Mutating a Minibinder Against Natterin-3

The target was Natterin-3 from Mirini, possibly a single domain of the protein. Its site combined strands, bearing Pro20, Phe48 and Glu80, with neighbouring loops. An 87-residue minibinder faced this surface with its first and third helices.

Target sequence: MAGYGWVPPSHCSGTFHWVPSNDGSVPPGAVQAGQDGDGGPLFVGRAFHQGDVIPCKVSVTHGCAYLPFGGQEVMSHNYEVLVSRHIAWQPSRDGEIPSDAIRIGQSSDGEPLYAGRVMHEGTFTPGKVHPSHKCLYIPYGGEEIRFTEYEIMILI

Starting binder sequence: EEITPEELKEELDEMMELFEELYAEAMKEETRKKVIKKLEKLRDYLKRKLEKIPKEEFEDPKVYDRAEFFLEVLEEVIEGLKELEKQ

Folding the sequences together gives this model.
Amino acid sequence: MAGYGWVPPSHCSGTFHWVPSNDGSVPPGAVQAGQDGDGGPLFVGRAFHQGDVIPCKVSVTHGCAYLPFGGQEVMSHNYEVLVSRHIAWQPSRDGEIPSDAIRIGQSSDGEPLYAGRVMHEGTFTPGKVHPSHKCLYIPYGGEEIRFTEYEIMILI
Amino acid sequence: EEITPEELKEELDEMMELFEELYAEAMKEETRKKVIKKLEKLRDYLKRKLEKIPKEEFEDPKVYDRAEFFLEVLEEVIEGLKELEKQ
């Protein structure tokens, strides 16, 4: 409770928070991570699918989020959008997780998942960094596409 | 009375499935208040169960970590939905 040396709780931190959203909506302060092939902006989100909490791309133009899961680009109309002014992107590879990376999600077996992005076919696409798989997966063109060199999202 | 780590692991799958259904319902303004209350009950249930199992009893520490992170997600989602209700 505020009033004496108040410090925000970690899940209510002033450095970032999650906003429940749907159907392509994004709130003020959303973190843009790239563009789709049509030039529409892509934002950092997460969605809940089959027991996973999955870093995803939110497309305003397509009215949904797309998540990399099971070899496929999975569509979801319900998601959360990351809001922050304290995000940066850092080169990474092979599932390496810098200390400043934020745990965005987890697999159903409890492995932490992180947000990343990669330049692919001329634009950045955000996706999920999967440490034990040593890669970033992005949802792109109907598929879950794997990259071993990419950028990982960190808190600054 | 007490729940084992293996029983919690199975319950986590069921709780995540329920959570996913509730989250979709919470995106509808007319059901949001009711769903928030259900999510609070789910959060309280998970918290109570996790508090009763010593961390050391988990043969696979990822099960405990999964439960802890899910509890964090529940808190964040509940707070986010409550903020939506103010708008």

All structures and outcomes here were computed from predicted interfaces, not measured. Each trial mutated the best binder so far, called the reference, and was compared with it.

1. What Glu20→Ile with Glu75→Gln produced was much weaker predicted binding. In helix 1, Glu20 had rested against the target's Phe48 and His49 and hydrogen-bonded to the backbone of Gln50 and Gly51. Isoleucine, branched and nonpolar, kept only Phe48. Position 75 made no lasting contact either way, so a poor fit at position 20 was the likelier cause, though the mutations were not separated.

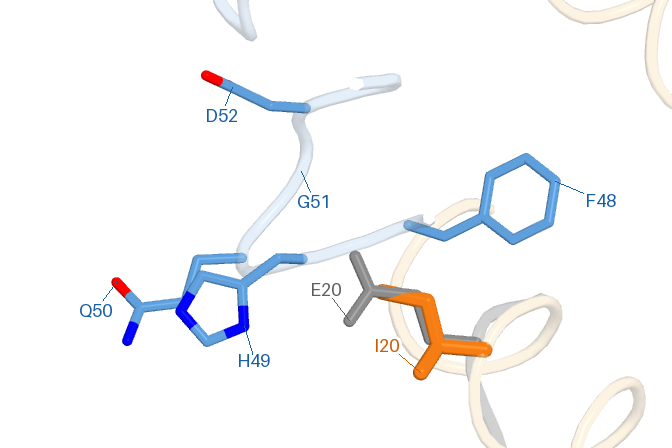
Glu20→Ile beside target Phe48, His49, Gln50 and Gly51, with the old side chain gray, the new one orange and target residues blue. Dashes in these pictures mark polar contacts in a single prediction; the description keeps to bonds found in a majority of the models.

2. When Ala24→Glu was introduced, the model showed tighter binding. Both side chains only grazed the target's Asn78 from helix 1, so the contacts did not explain the gain. This variant became the reference.

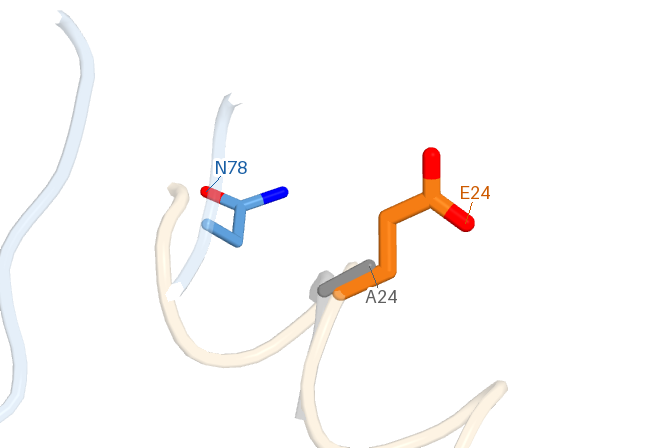
Ala24→Glu near target Asn78.

3. In the model, Glu24→Gln with Phe69→Gln appeared to leave the binder far worse at binding. Phe69, in helix 3, had lain against the target's Val53 and the stretch from Arg103 to Gln106. The binder now sat differently, with Gln69 against target His86 and Gln24 brushing Ser10 and His11. Losing the broad, nonpolar ring plausibly unseated it, although the change at position 24 may have contributed.

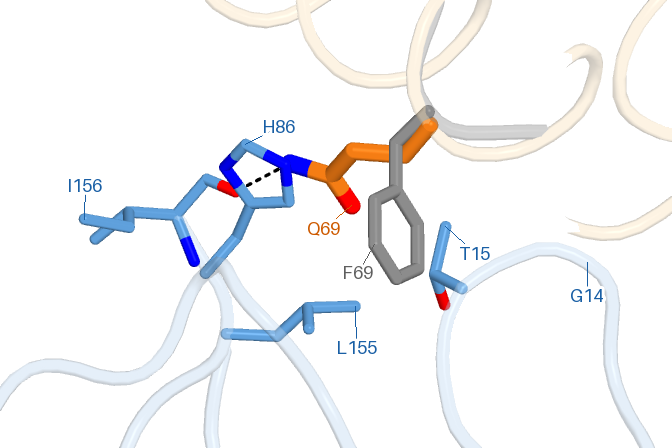
Phe69→Gln near target Gly14, Thr15 and His86, with the old binder laid onto the new pose.

4. Met27→Lys with Phe69→Ala gave much weaker predicted binding. Met27, in helix 1, had covered the target's Pro20, Ser21, Asn22 and Asn78. The binder again shifted, with Lys27 hydrogen-bonding to the backbone of target Ser10 and Ala69 meeting His86. The recurrence pointed to a need for the ring at position 69, but placing a charge at position 27 could also have been costly.

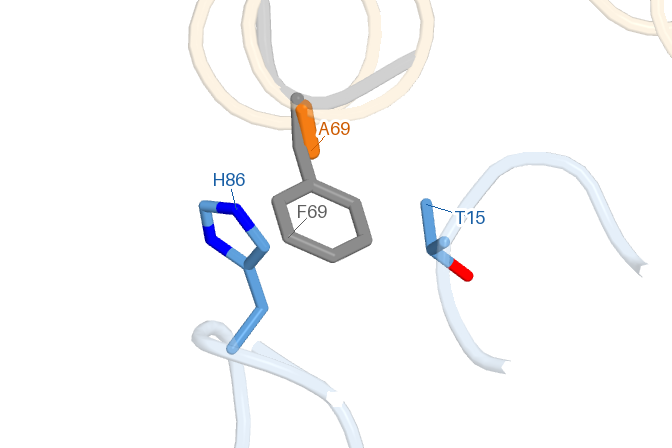
Phe69→Ala near target Thr15 and His86, with the old binder laid onto the new pose.

5. With Val77→Asn introduced, predicted binding was far looser. Val77, in helix 3, had only skimmed the target's Pro20, Phe48 and Glu80, yet the variant could not be placed on the target with confidence. Asparagine lacks valine's compact branching next to the backbone, a shape that may have suited this space.

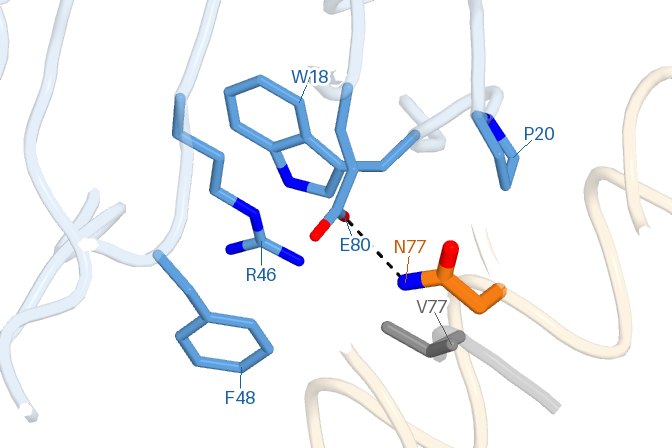
Val77→Asn with target Trp18, Pro20, Arg46, Phe48 and Glu80.

6. In the model, Val77→Thr appeared to make the binder better at binding. Threonine keeps valine's shape but exchanges a methyl group for a hydroxyl, and it formed a hydrogen bond to the target's Glu80. The binder's Tyr23 also gained contact with Glu80, and its Glu76 with target Trp18. Adding a polar partner without disturbing the fit probably explained the gain. This variant became the reference.

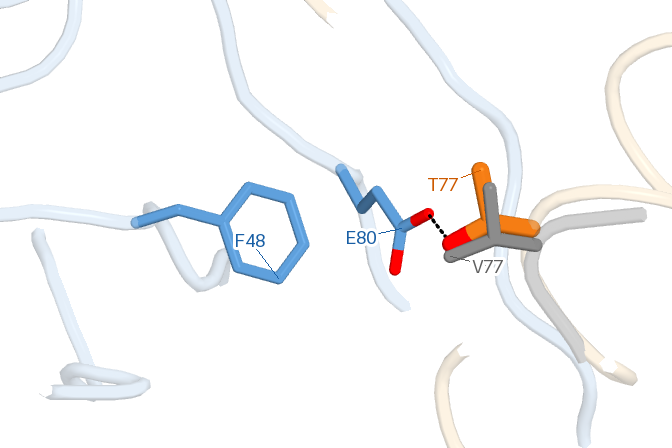
Val77→Thr beside target Phe48 and Glu80.

7. What Met27→Phe with Gly80→Ala produced was much weaker predicted binding. Phe27 kept methionine's partners, and in helix 3 Ala80 pressed on the target's Pro20, which glycine had scarcely reached. Meanwhile the binder's Tyr23, Glu76 and Leu84 lost contact with target Glu80, Trp18 and Pro20, respectively. Extra bulk from either mutation may have propped the helices away from the surface.

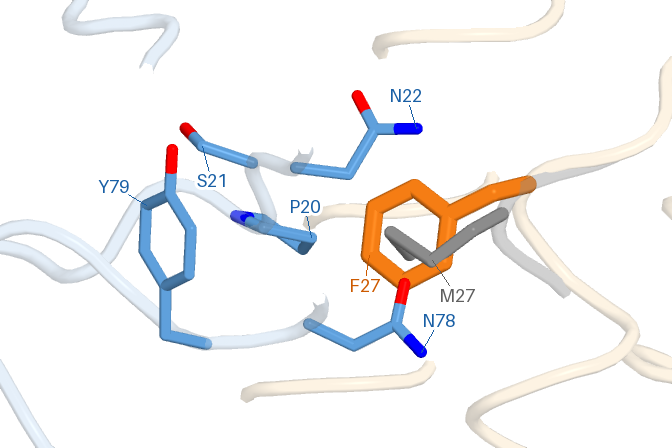
Met27→Phe beside target Pro20, Ser21, Asn22 and Asn78.

8. When Phe69→Met and Val73→Ala were introduced, the model showed far looser binding. No reliable placement remained, whereas Phe69 had covered the target's Val53 and Arg103 to Gln106, and Val73 had met Phe48. Both replacements were nonpolar, suggesting that size and shape mattered along helix 3 as well as hydrophobicity. Their separate effects were unknown.

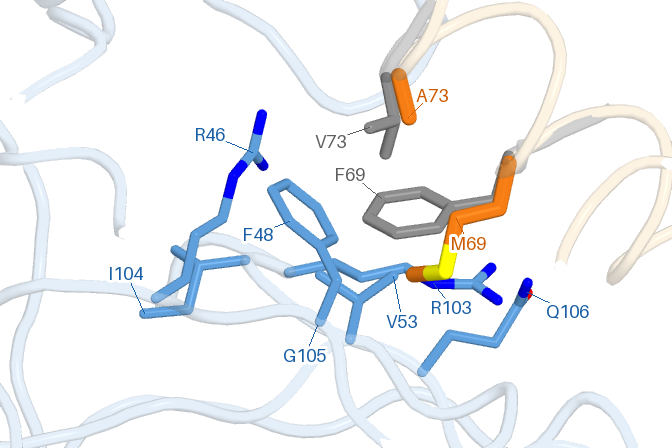
Phe69→Met and Val73→Ala near target Phe48, Val53 and Arg103 to Gln106, with the variant laid onto the earlier pose.

9. In the model, Phe70→Asp appeared to leave the binder far worse at binding. Phe70, in helix 3, had made only glancing contact with the target's Gln106, and aspartate formed a hydrogen bond to it. However, the binder's Met16 lost target Gly51, and its Glu76 lost Trp18. The ring may have supported the binder's own helical packing, a role that a small, charged side chain would fill poorly.

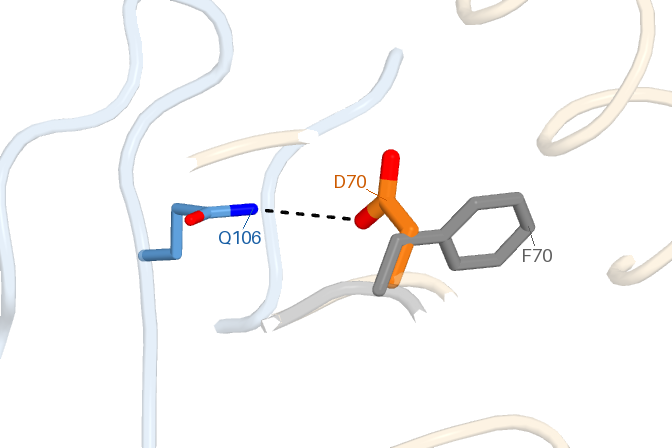
Phe70→Asp beside target Gln106.

10. Val35→Ala left predicted binding essentially unaltered. This position lay in helix 2, and neither side chain held any contact with the target, which probably explained the tolerance. The reference stayed as it was.

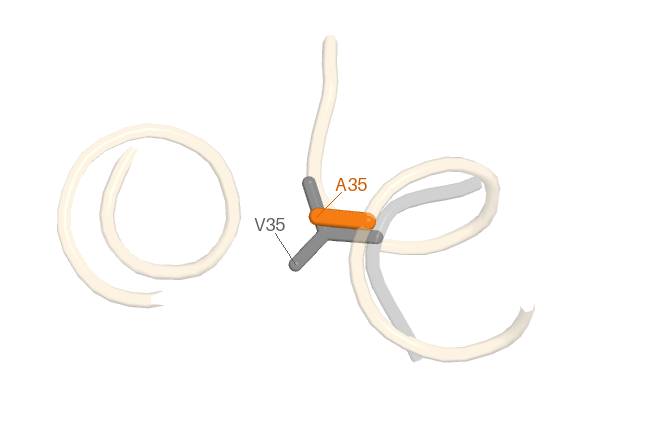
Val35→Ala, with no target residue close enough to be drawn.

11. With Tyr23→Trp introduced, predicted binding held roughly steady. The larger ring in helix 1 still lay against the target's Pro20, Phe48, Asn78, Tyr79 and Glu80, but hydrogen-bonded to the backbone of Ser21 instead of Tyr79. The binder's Asp65 gained a backbone hydrogen bond to target Gln106, while its Glu20 lost hold of His49, Gln50 and Gly51. Gains and losses may have balanced, and the mutation was not kept.

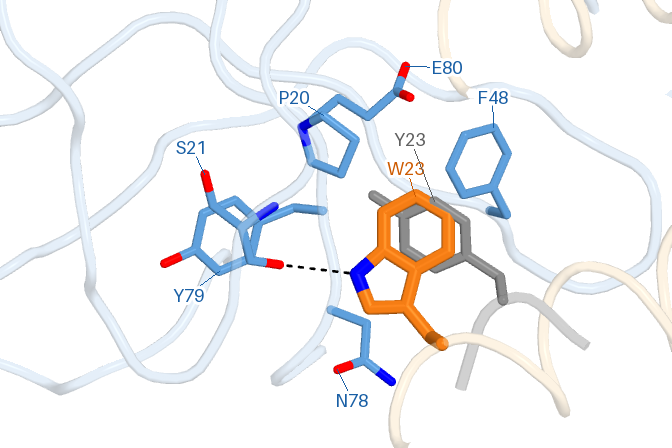
Tyr23→Trp among target Pro20, Ser21, Phe48, Asn78, Tyr79 and Glu80.

12. In the model, Glu20→Arg with Glu68→Lys appeared to make the binder worse at binding. Arg20 retained the target's Phe48 but gave up His49 and the backbone bonds to Gln50 and Gly51. Arginine cannot accept hydrogen bonds from backbone amides as glutamate can, which may have mattered. Lys68, in helix 3, also lost a faint contact with target Trp6, so either charge reversal could have contributed.

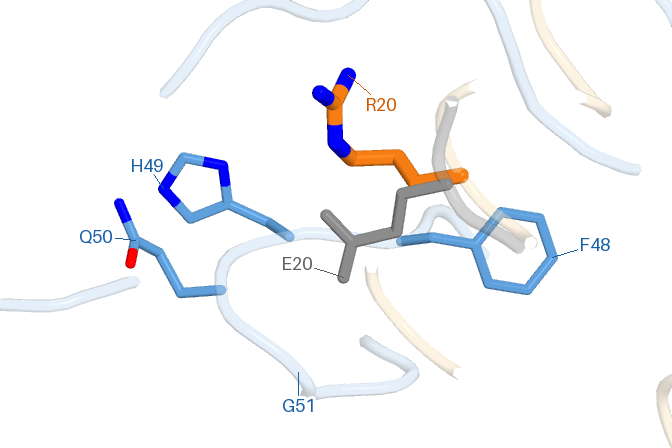
Glu20→Arg beside target Phe48, His49, Gln50 and Gly51.

13. What Met16→Phe with Glu20→Met produced was nearly unaltered predicted binding. In helix 1, Phe16 kept the target's Phe48 and Gly51 and added Val53, while Met20 held only Phe48. The binder's Tyr23 lost its packing against target Tyr79, and its Arg66 lost a backbone hydrogen bond to Gln106. Glutamate was therefore replaceable at position 20, perhaps because the new ring compensated or because flexible, neutral methionine fitted acceptably. Neither mutation was kept.

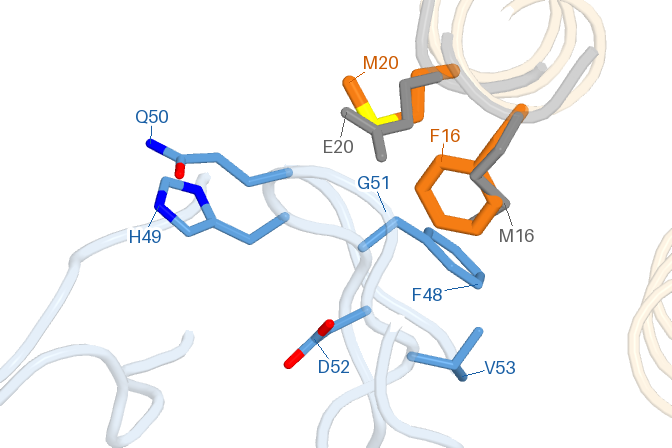
Met16→Phe and Glu20→Met beside target Phe48, His49, Gln50, Gly51 and Val53.

14. When Glu17→Lys and Tyr23→Phe were introduced, the model showed tighter binding. Phe23 preserved tyrosine's packing against the target's Pro20, Phe48 and Asn78 to Glu80, without the hydrogen bond to the Tyr79 backbone. The ring thus seemed more important than its hydroxyl. Position 17, also in helix 1, had no persistent contact before or after, and the contacts did not reveal which mutation helped. This variant became the reference, carrying both.

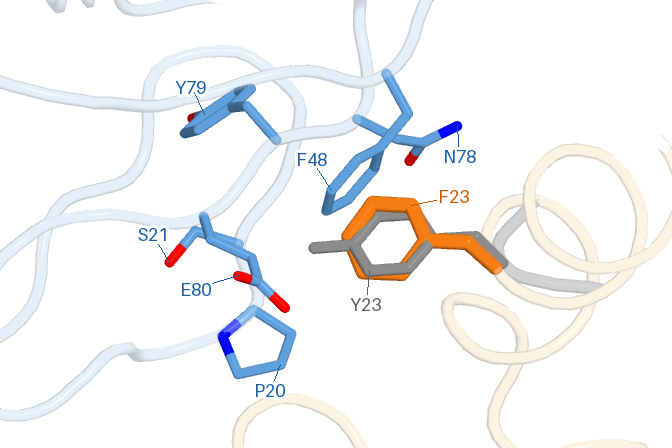
Tyr23→Phe among target Pro20, Phe48, Asn78, Tyr79 and Glu80.

15. In the model, Glu79→Val appeared to leave the binder no better or worse at binding. Although it lay in helix 3, neither side chain engaged the target steadily, so removing the charge presumably mattered little. The mutation was not kept.

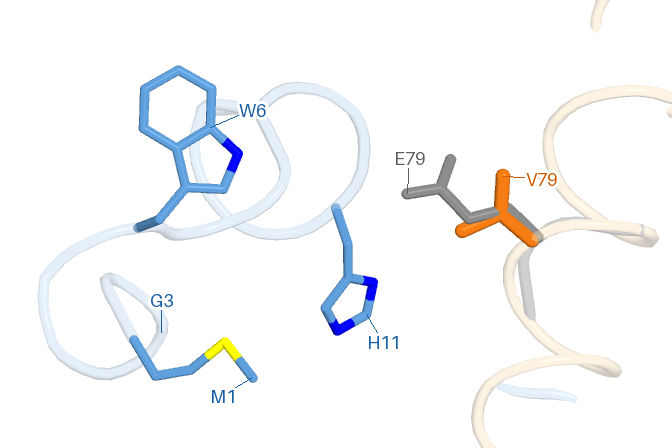
Glu79→Val with target Met1, Gly3, Trp6 and His11.

16. Glu72→Trp gave much weaker predicted binding. Glu72, in helix 3, had rested on the target's Pro9, whereas tryptophan met Trp6 and Pro8. Further along the helix, the binder's Glu76 lost target Trp18, and its Leu84 lost Pro20. The bulky ring may have made its new contacts at the expense of seating the whole helix. The reference was retained.

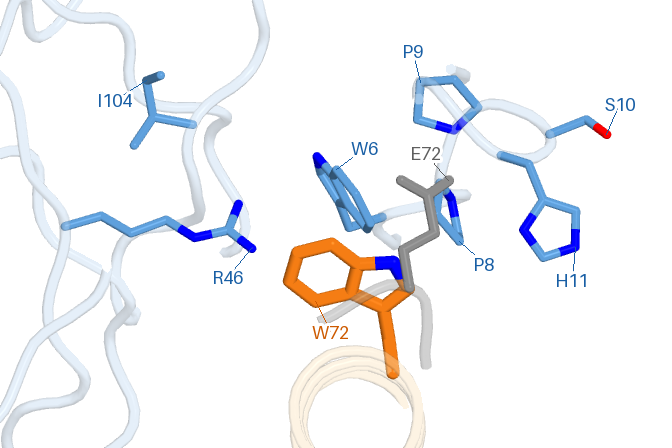
Glu72→Trp near target Trp6, Pro8 and Pro9.

The best design was the reference from trial 14, carrying Glu17→Lys, Tyr23→Phe, Ala24→Glu and Val77→Thr. It was predicted to bind far better than the starting binder, with a confidently modelled interface.

Final binder sequence: EEITPEELKEELDEMMKLFEELFEEAMKEETRKKVIKKLEKLRDYLKRKLEKIPKEEFEDPKVYDRAEFFLEVLEETIEGLKELEKQ

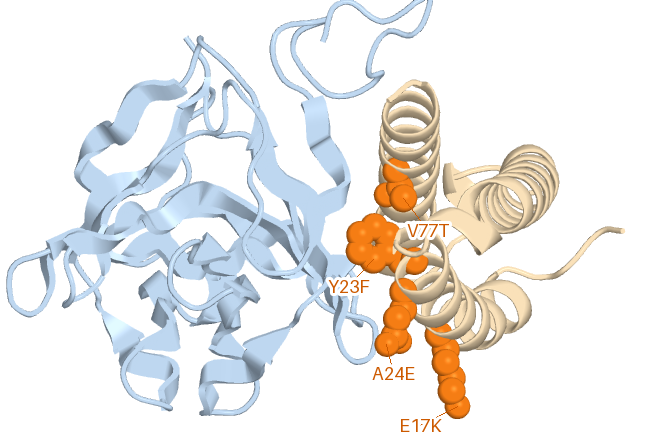
The final complex, with the target pale blue, the binder pale orange and side chains that differ from the start as orange spheres.

Overall, the predictions favored nonpolar cover for the target's Phe48 and Pro20. Binder Met16, Phe19 and Val73 met the former, Met27, Leu81 and Leu84 the latter, and an aromatic ring at position 23 spanned both. They also favored keeping the binder's Phe69 against target Val53 and Arg103 to Gln106, with its Phe70 alongside.

Among polar residues, the predictions favored small, branched threonine at binder position 77, facing target Glu80, and glutamate at position 24. The best design also retained Glu20 against the target's Gln50–Gly51 backbone, Arg66 against Gln106 and Ser108, and a salt bridge from Glu76 to target Arg46. Changes to avoid in the binder were asparagine at 77, aspartate at 70 and tryptophan at 72. On the less certain evidence of paired mutations, the predictions also disfavored removing the ring at 69, placing isoleucine or arginine at 20, and adding bulk at 27 and 80.